Mutating a minibinder against Gemmiger acyl carrier protein

The target is acyl carrier protein from Gemmiger.

Target sequence: MQYNDLLEILAEQFDCEPDDLTEDTDLTEDLGADELDATELAWNVGEGIGREVPQEDMAACRTVGDVWRYICENTWHTAQGSF

Starting binder sequence: SNAEADREIEELERRVSGAGGGEGARLRQELAKAIGRHAIRIIIQIARKLPPSEAVKQRALSLAQRVVELFPREDIPAMLRLLDELKRELAALN

Predicted complex (target, then binder):
């Protein structure tokens, strides 16, 4: 999964343009995310990395950069076919 | 949009019925993903049409967890039944 794939996921979910997103974009303050949005994001990220993502893990992410670091940390294993 | 998701699922269902072997298995996984994605979106839409409360939030999270639990089993009939129930609930709120 590439960084641009994450931007496309966020753009689709929050109805914005990928070009409007940066690593410092705040999910709550800039995009209006709440706990339900964290649930949807966990599903979409999990689809992308092939591994179940708990809602709590996405809820703990503050920025787009936080989500990307989570993705990087959770794709070092060969679990792409598991989800 | 909900209409686009419905068309995607109908197309995948058609393709699954016409395929076998490894292609059929791949298409079933794609169908399960599409159903799950659509179900999660509708759960959130329902929750957002109701007055905000802890009960509404917890119900939405519980329903999403059911989708997550059904997905690895690829129980397409169960996932479609859940999706149909959610679609009926959303329609009743409009």
């Amino acid at each position: 999964m590439q960084y641009n794939d994450l931007l496309e996921i966020l753009a689709e979910q929050f109805d914005c343009e990928p070009d409007d997103l940066t690593e410092d974009t705040d999910l709550t303050e800039d995009l209006g995310a709440d706990e339900l949005d964290a649930t949807e994001l966990a599903w979409n990220v999990g689809e992308g990395i092939g591994r179940e993502v708990p809602q709590e893990d996405m809820a703990a992410c503050r920025t787009v950069g936080d989500v990307w670091r989570y993705i990087c940390e959770n794709t070092w294993h060969t679990a792409q076919g598991s989800f | 949009s909900n209409a686009e998701a419905d068309r995607e699922i109908e197309e995948l269902e058609r393709r699954v019925s016409g395929a076998g072997g490894g292609e059929g298995a791949r298409l079933r996984q794609e169908l399960a993903k599409a159903i799950g994605r659509h179900a999660i979106r509708i759960i959130i839409q329902i929750a957002r049409k109701l007055p905000p409360s802890e009960a509404v939030k917890q119900r939405a999270l519980s329903l999403a967890q059911r989708v997550v639990e059904l997905f690895p089993r690829e129980d397409i009939p169960a996932m479609l039944r859940l999706l149909d129930e959610l679609k009926r609930e959303l329609a009743a709120l409009n």

Every structure and outcome here is computed rather than measured.

The first candidate carries Q to S at position 29, I to L at position 40 and V to H at position 68, which together render the binder less potent in the prediction. On binder helix 2, S29 loses the hydrogen bond that Q29 makes to the backbone of target F83, and L40 keeps target W43 but lets go of E40. On helix 3, H68 likewise keeps target W43 but loses E52. Each site gives something up, so no one mutation can be blamed. The starting design remains the parent.

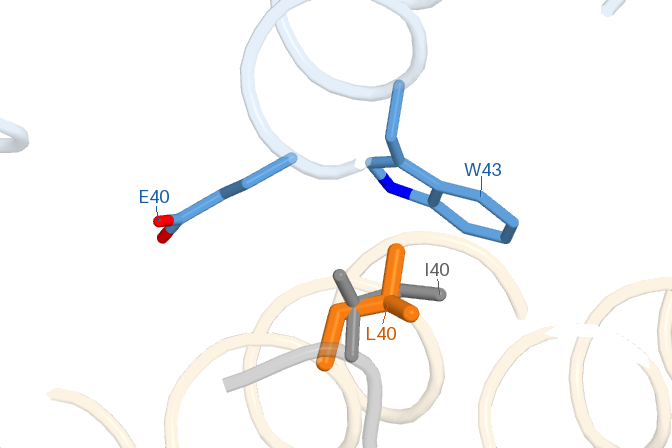
I to L at position 40 beside target E40 and W43, with the old side chain gray, the new one orange and target residues blue. Dashes in these pictures mark polar contacts in a single prediction; the text follows the consensus of the predictions, so the two can differ.

Introduced into this binder, K to Q at position 33 is a neutral change for predicted binding. Both side chains lie against target E47 from helix 2. The lysine makes no salt bridge there, which may be why its charge is dispensable. The parent keeps K33.

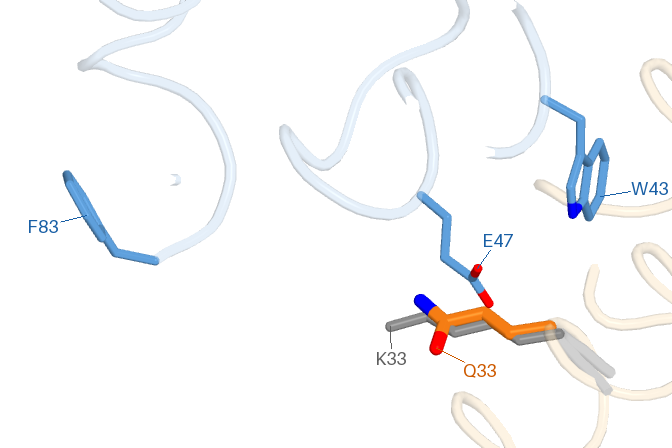
K to Q at position 33, with target W43, E47 and F83.

The computed outcome for R to K at position 41, compared with the parent, is a wash. Either residue forms a salt bridge from helix 2 to target E40, suggesting that a positive charge on a long side chain is enough. The mutation is not carried forward.

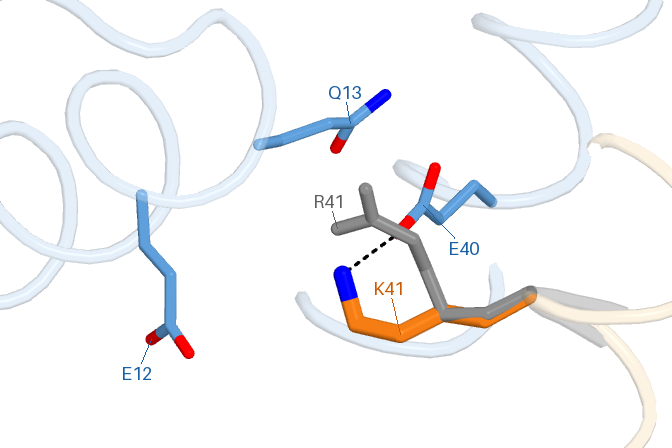
R to K at position 41, with target E12, Q13 and E40.

Here's my read on G to S at position 36, I to L at position 44 and L to G at position 61: a large loss in predicted affinity. In the parent, binder G36 grazes target W43, binder I44 rests on target L36 and E40, and binder L61 lightly brushes target E35, L36, T39 and Q55. The candidate cannot be placed reliably, so its contacts are unknown. Serine might crowd the tryptophan and glycine might loosen helix 3, but these are guesses. All three are dropped.

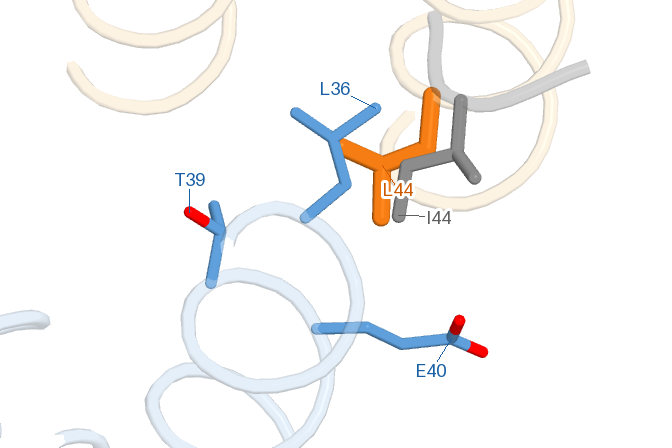
I to L at position 44, with target L36, T39 and E40.

The binder is next changed by I to L at position 44 alone. What follows for predicted binding is impairment, so I44 stays. Leucine still reaches target L36 and E40 from helix 2, so the contacts do not explain the loss; perhaps the shape of isoleucine fits more closely. The drop is smaller than for the preceding triple, implying that at least one of its other mutations also hurts.

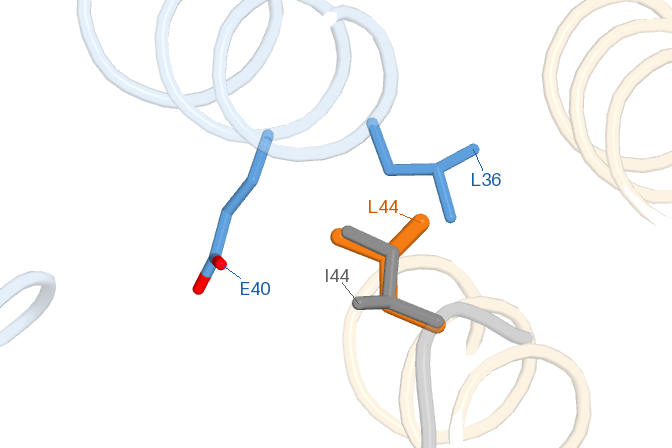
I to L at position 44, with target L36 and E40.

According to the prediction, I to Y at position 40, I to L at position 44 and R to K at position 48 make the binder much worse at holding the target. No trustworthy complex emerges. In the parent, these residues line one face of helix 2, with the isoleucines covering target L36, E40 and W43 and the arginine forming salt bridges to target D34 and D37. Binder L44 is already unfavorable, and a bulky tyrosine or shorter lysine could add to the damage. The parent stands.

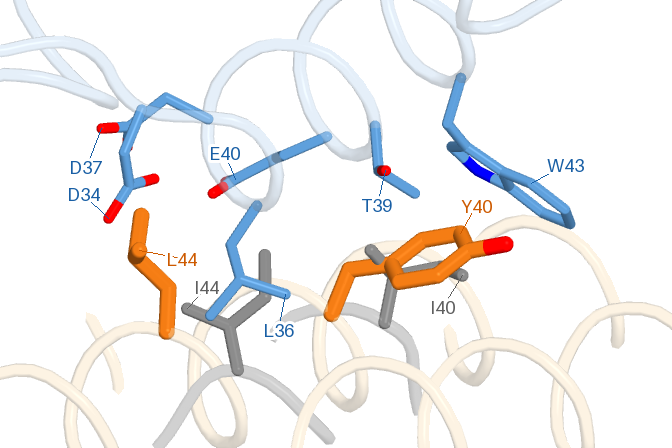
I to Y at position 40 and I to L at position 44, with target D34, L36, D37, T39, E40 and W43.

On its own, I to M at position 40 renders the binder neither more nor less potent in the model. Methionine stays against target W43 but loses E40, so hydrophobic contact with the tryptophan appears to be this position's more important job. The parent retains I40.

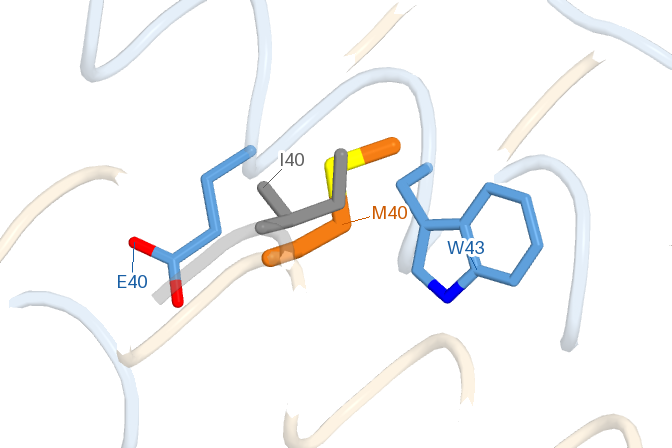
I to M at position 40, with target E40 and W43.

Introduced together, R to Q at position 37, R to K at position 48 and A to S at position 60 are a major setback for predicted binding. In the parent, binder R37 pairs with target E47, binder R48 pairs with target D34 and D37, and binder A60 just reaches target L36. The candidate has no dependable bound position. Weaker pairing with this acidic surface is a plausible cause, though the effects cannot be separated, and none of the mutations is kept.

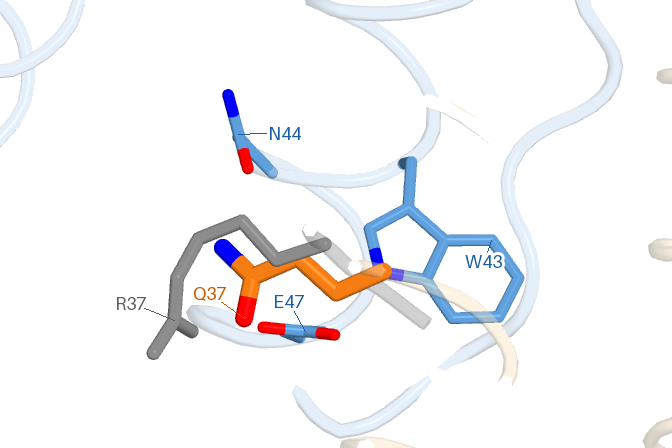
R to Q at position 37, with target W43, N44 and E47.

Against the parent, the predicted binding outcome for A to G at position 32 is a gain. The alanine on helix 2 has no consistent target contact, while the glycine makes a glancing one with target W43. Removing the methyl group may let the helix sit closer, although so faint a contact is thin evidence. This candidate becomes the parent.

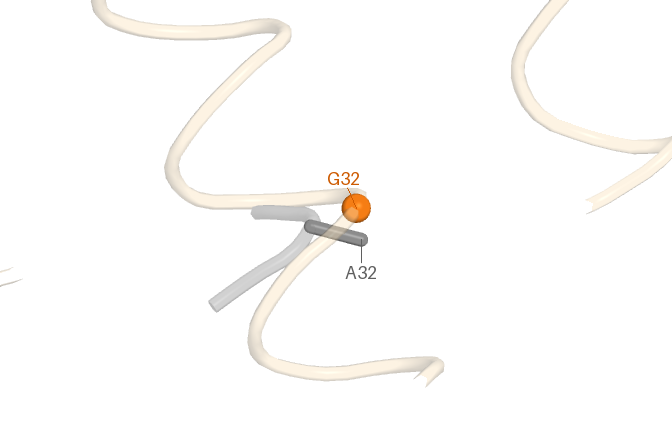
A to G at binder position 32.

My read on R to K at position 37, I to T at position 44 and K to E at position 57 is a steep loss in computed affinity. Binder K37 pairs with target E12 instead of E47, and the smaller, more polar T44 keeps target L36 but loses E40. At position 57 on helix 3, a salt bridge to target E35 gives way to two neighboring negative charges. That repulsion looks costly, but it is not tested alone. The parent is unchanged.

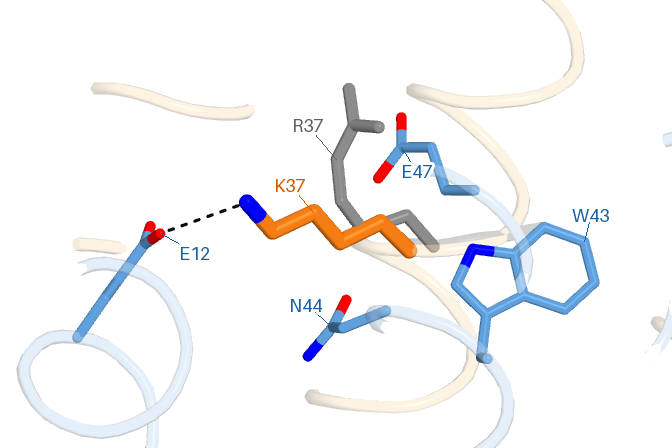
R to K at position 37, with target E12, W43, N44 and E47.

The binder is changed by E to A at position 10, R to H at position 59 and P to R at position 72. What follows is enhanced binding in the prediction, and all three pass into the parent. Positions 10 and 59, on helices 1 and 3, have no stable target contact before or after. Neither does P72, but R72 reaches from helix 3 to form a salt bridge with target E52. Elsewhere, binder R37 gains contact with target W43 and binder A60 loses target L36. The new charge pair is an attractive explanation, though no candidate isolates it.

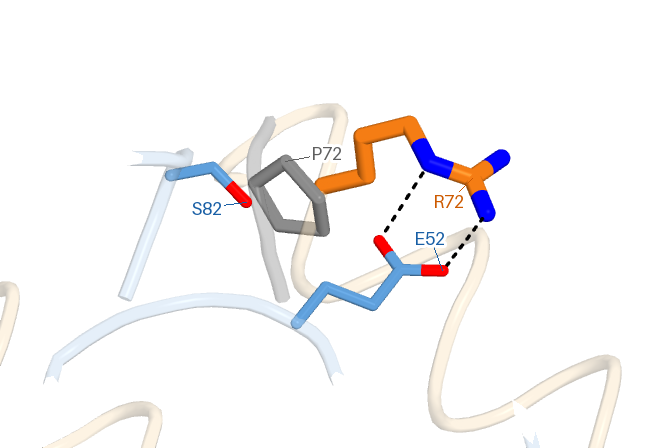
P to R at position 72, with target E52 and S82.

The prediction has N to Q at position 2, L to R at position 70 and R to Q at position 73 making the binder worse at holding the target. None of these sites, on helices 1 and 3, engages the target consistently in either design, so the contacts offer no explanation. The candidate is set aside.

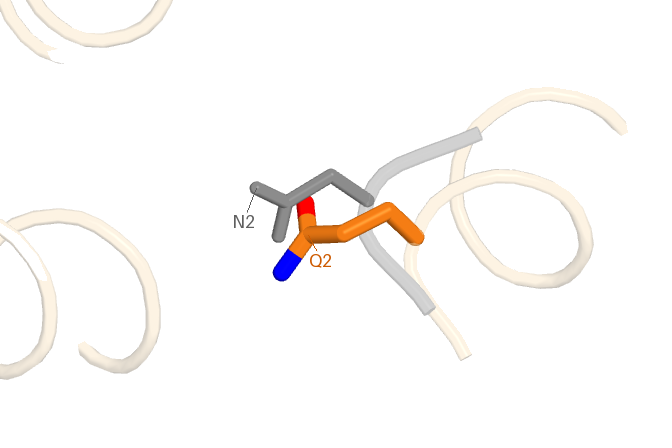
N to Q at binder position 2.

Combining Q to L at position 29, K to P at position 33 and R to K at position 72 renders the binder less potent as modelled. Binder L29 loses the hydrogen bond to target F83. Binder K33 by now touches both target E47 and F83, and proline keeps only E47. Binder K72 preserves the salt bridge to target E52, while binder R37 slips off target W43. Proline lacks the amide hydrogen a helix relies on, making it a suspect within helix 2, though an unproven one. The parent stays.

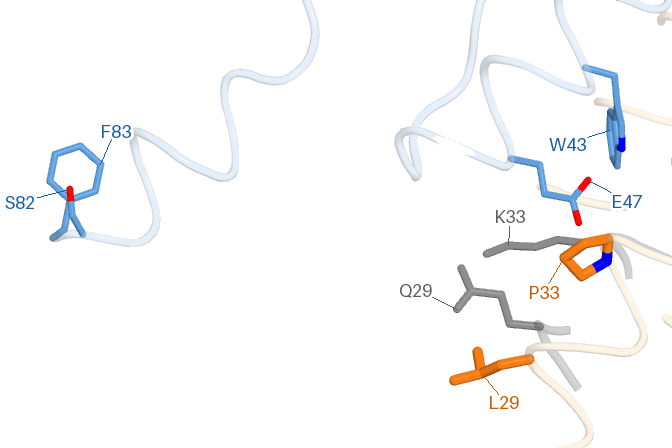
K to P at position 33 and Q to L at position 29, with target W43, E47, S82 and F83.

Introduced into the current parent, K to Q at position 33 is again neutral for predicted binding. The glutamine keeps target E47, loses F83 and gains a backbone hydrogen bond to target W43. The exchange seems roughly even, and this candidate is not adopted.

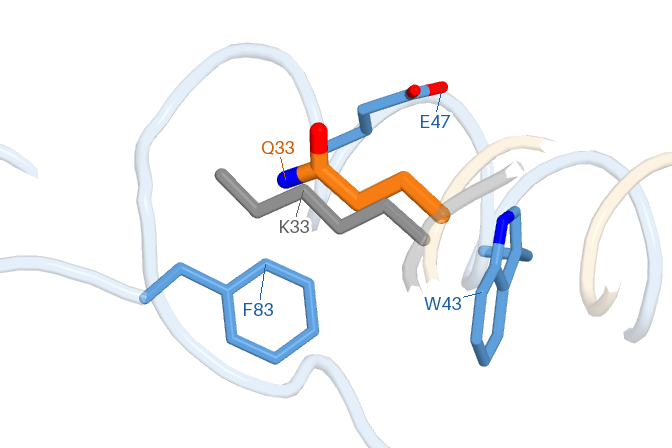
K to Q at position 33, with target W43, E47 and F83.

For I to L at position 44, R to F at position 48 and F to Y at position 71, the computed outcome relative to the parent is a heavy loss. How this candidate would sit on the target is uncertain. Beyond the unfavorable leucine, phenylalanine cannot replace the salt bridges to target D34 and D37, and tyrosine adds a hydroxyl where binder F71, on helix 3, nestles against target W43 and F83. Any of these could contribute, and all are dropped.

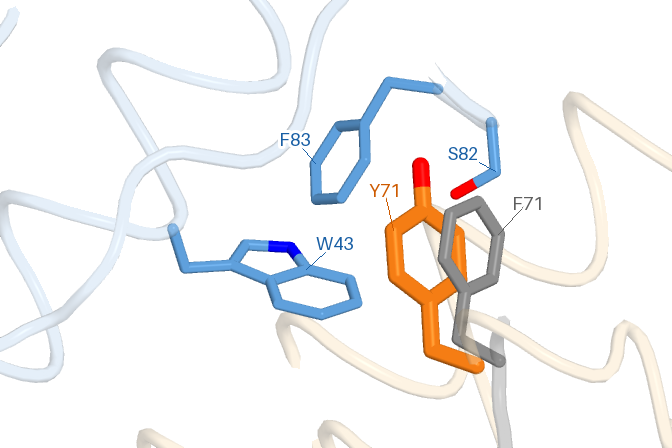
F to Y at position 71, overlaid on the parent's pose, with target W43, S82 and F83.

Here's my read on Q to L at position 29, K to Q at position 33 and I to L at position 42: a gain in predicted affinity. Binder position 29 trades its hydrogen bond for light contact with target S82 and F83. Binder Q33 again keeps target E47 and swaps F83 for the backbone hydrogen bond to W43, while position 42, also on helix 2, has no lasting target contact either way. Since Q33 alone is neutral, the gain presumably needs one or both leucines, but the contacts do not show why. This becomes the parent.

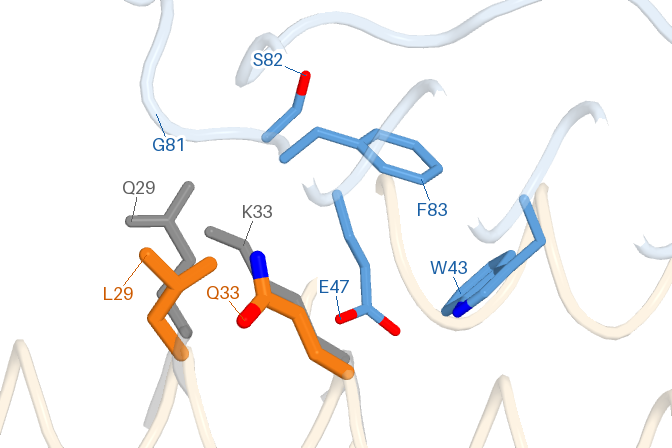
K to Q at position 33 and Q to L at position 29, with target W43, E47, G81, S82 and F83.

The binder is changed by Q to F at position 33, I to V at position 44 and R to W at position 48, with no net effect on predicted binding. Binder F33 keeps the backbone hydrogen bond and spreads across target W43, G46, E47, G50 and R51. Meanwhile, binder V44 loses target E40, binder W48 gives up both salt bridges, and several contacts shift elsewhere on helices 2 and 3. The broader aromatic contact may offset the losses. The parent is retained.

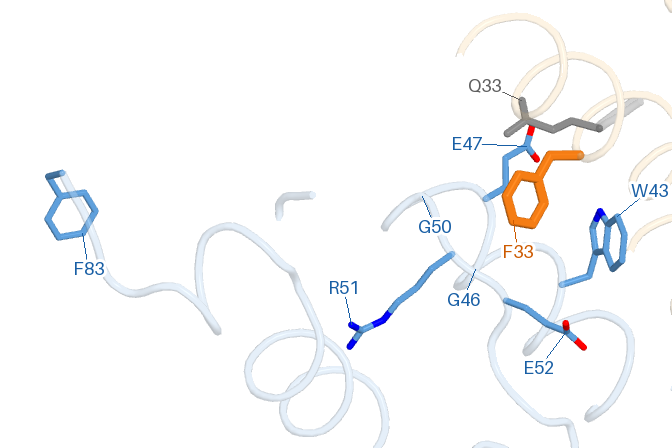
Q to F at position 33, with target W43, G46, E47, G50, R51, E52 and F83.

According to the prediction, R to H at position 48 makes the binder far worse at holding the target. Histidine, shorter and mostly uncharged, has no persistent target contact, and a new contact between binder L61 and target E35 does not compensate. This single mutation is the clearest sign that the salt bridges to target D34 and D37 matter. The parent keeps R48.

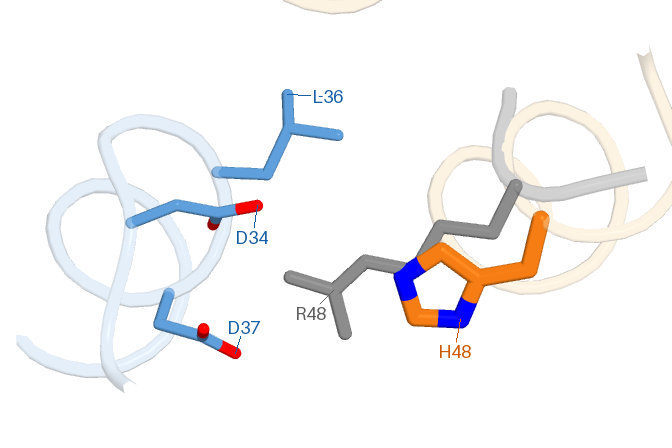
R to H at position 48, with target D34, L36 and D37.

The best design is therefore the current parent, carrying A10, L29, G32, Q33, L42, H59 and R72. It is predicted to bind far better than the starting design, with a confidently modelled interface.

Final binder sequence: SNAEADREIAELERRVSGAGGGEGARLRLELGQAIGRHAIRLIIQIARKLPPSEAVKQHALSLAQRVVELFRREDIPAMLRLLDELKRELAALN

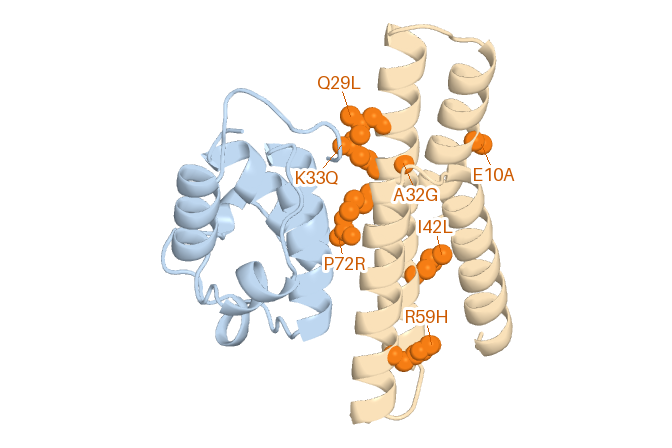
The final complex, with the target pale blue, the binder pale orange and side chains that differ from the start as orange spheres.

The predictions favor a binder that meets this acidic surface with positive charges from helices 2 and 3. Binder R48 pairs with target D34 and D37, while binder R37, R41, K57 and R72 pair with target E47, E40, E35 and E52, respectively. Arginine at 48 is the best supported, whereas lysine serves equally at 41.

Among these charges, the favored side chains are hydrophobic: binder I40, V67, V68 and F71 around target W43, and binder I44, A60 and L61 on target L36. Binder position 40 tolerates methionine, position 32 prefers glycine to alanine, and position 33 needs no charge. The predictions argue against leucine at 44 and histidine at 48 and, less directly because they appear only in combinations, against a negative charge at 57 or helix-weakening residues at 33 and 61.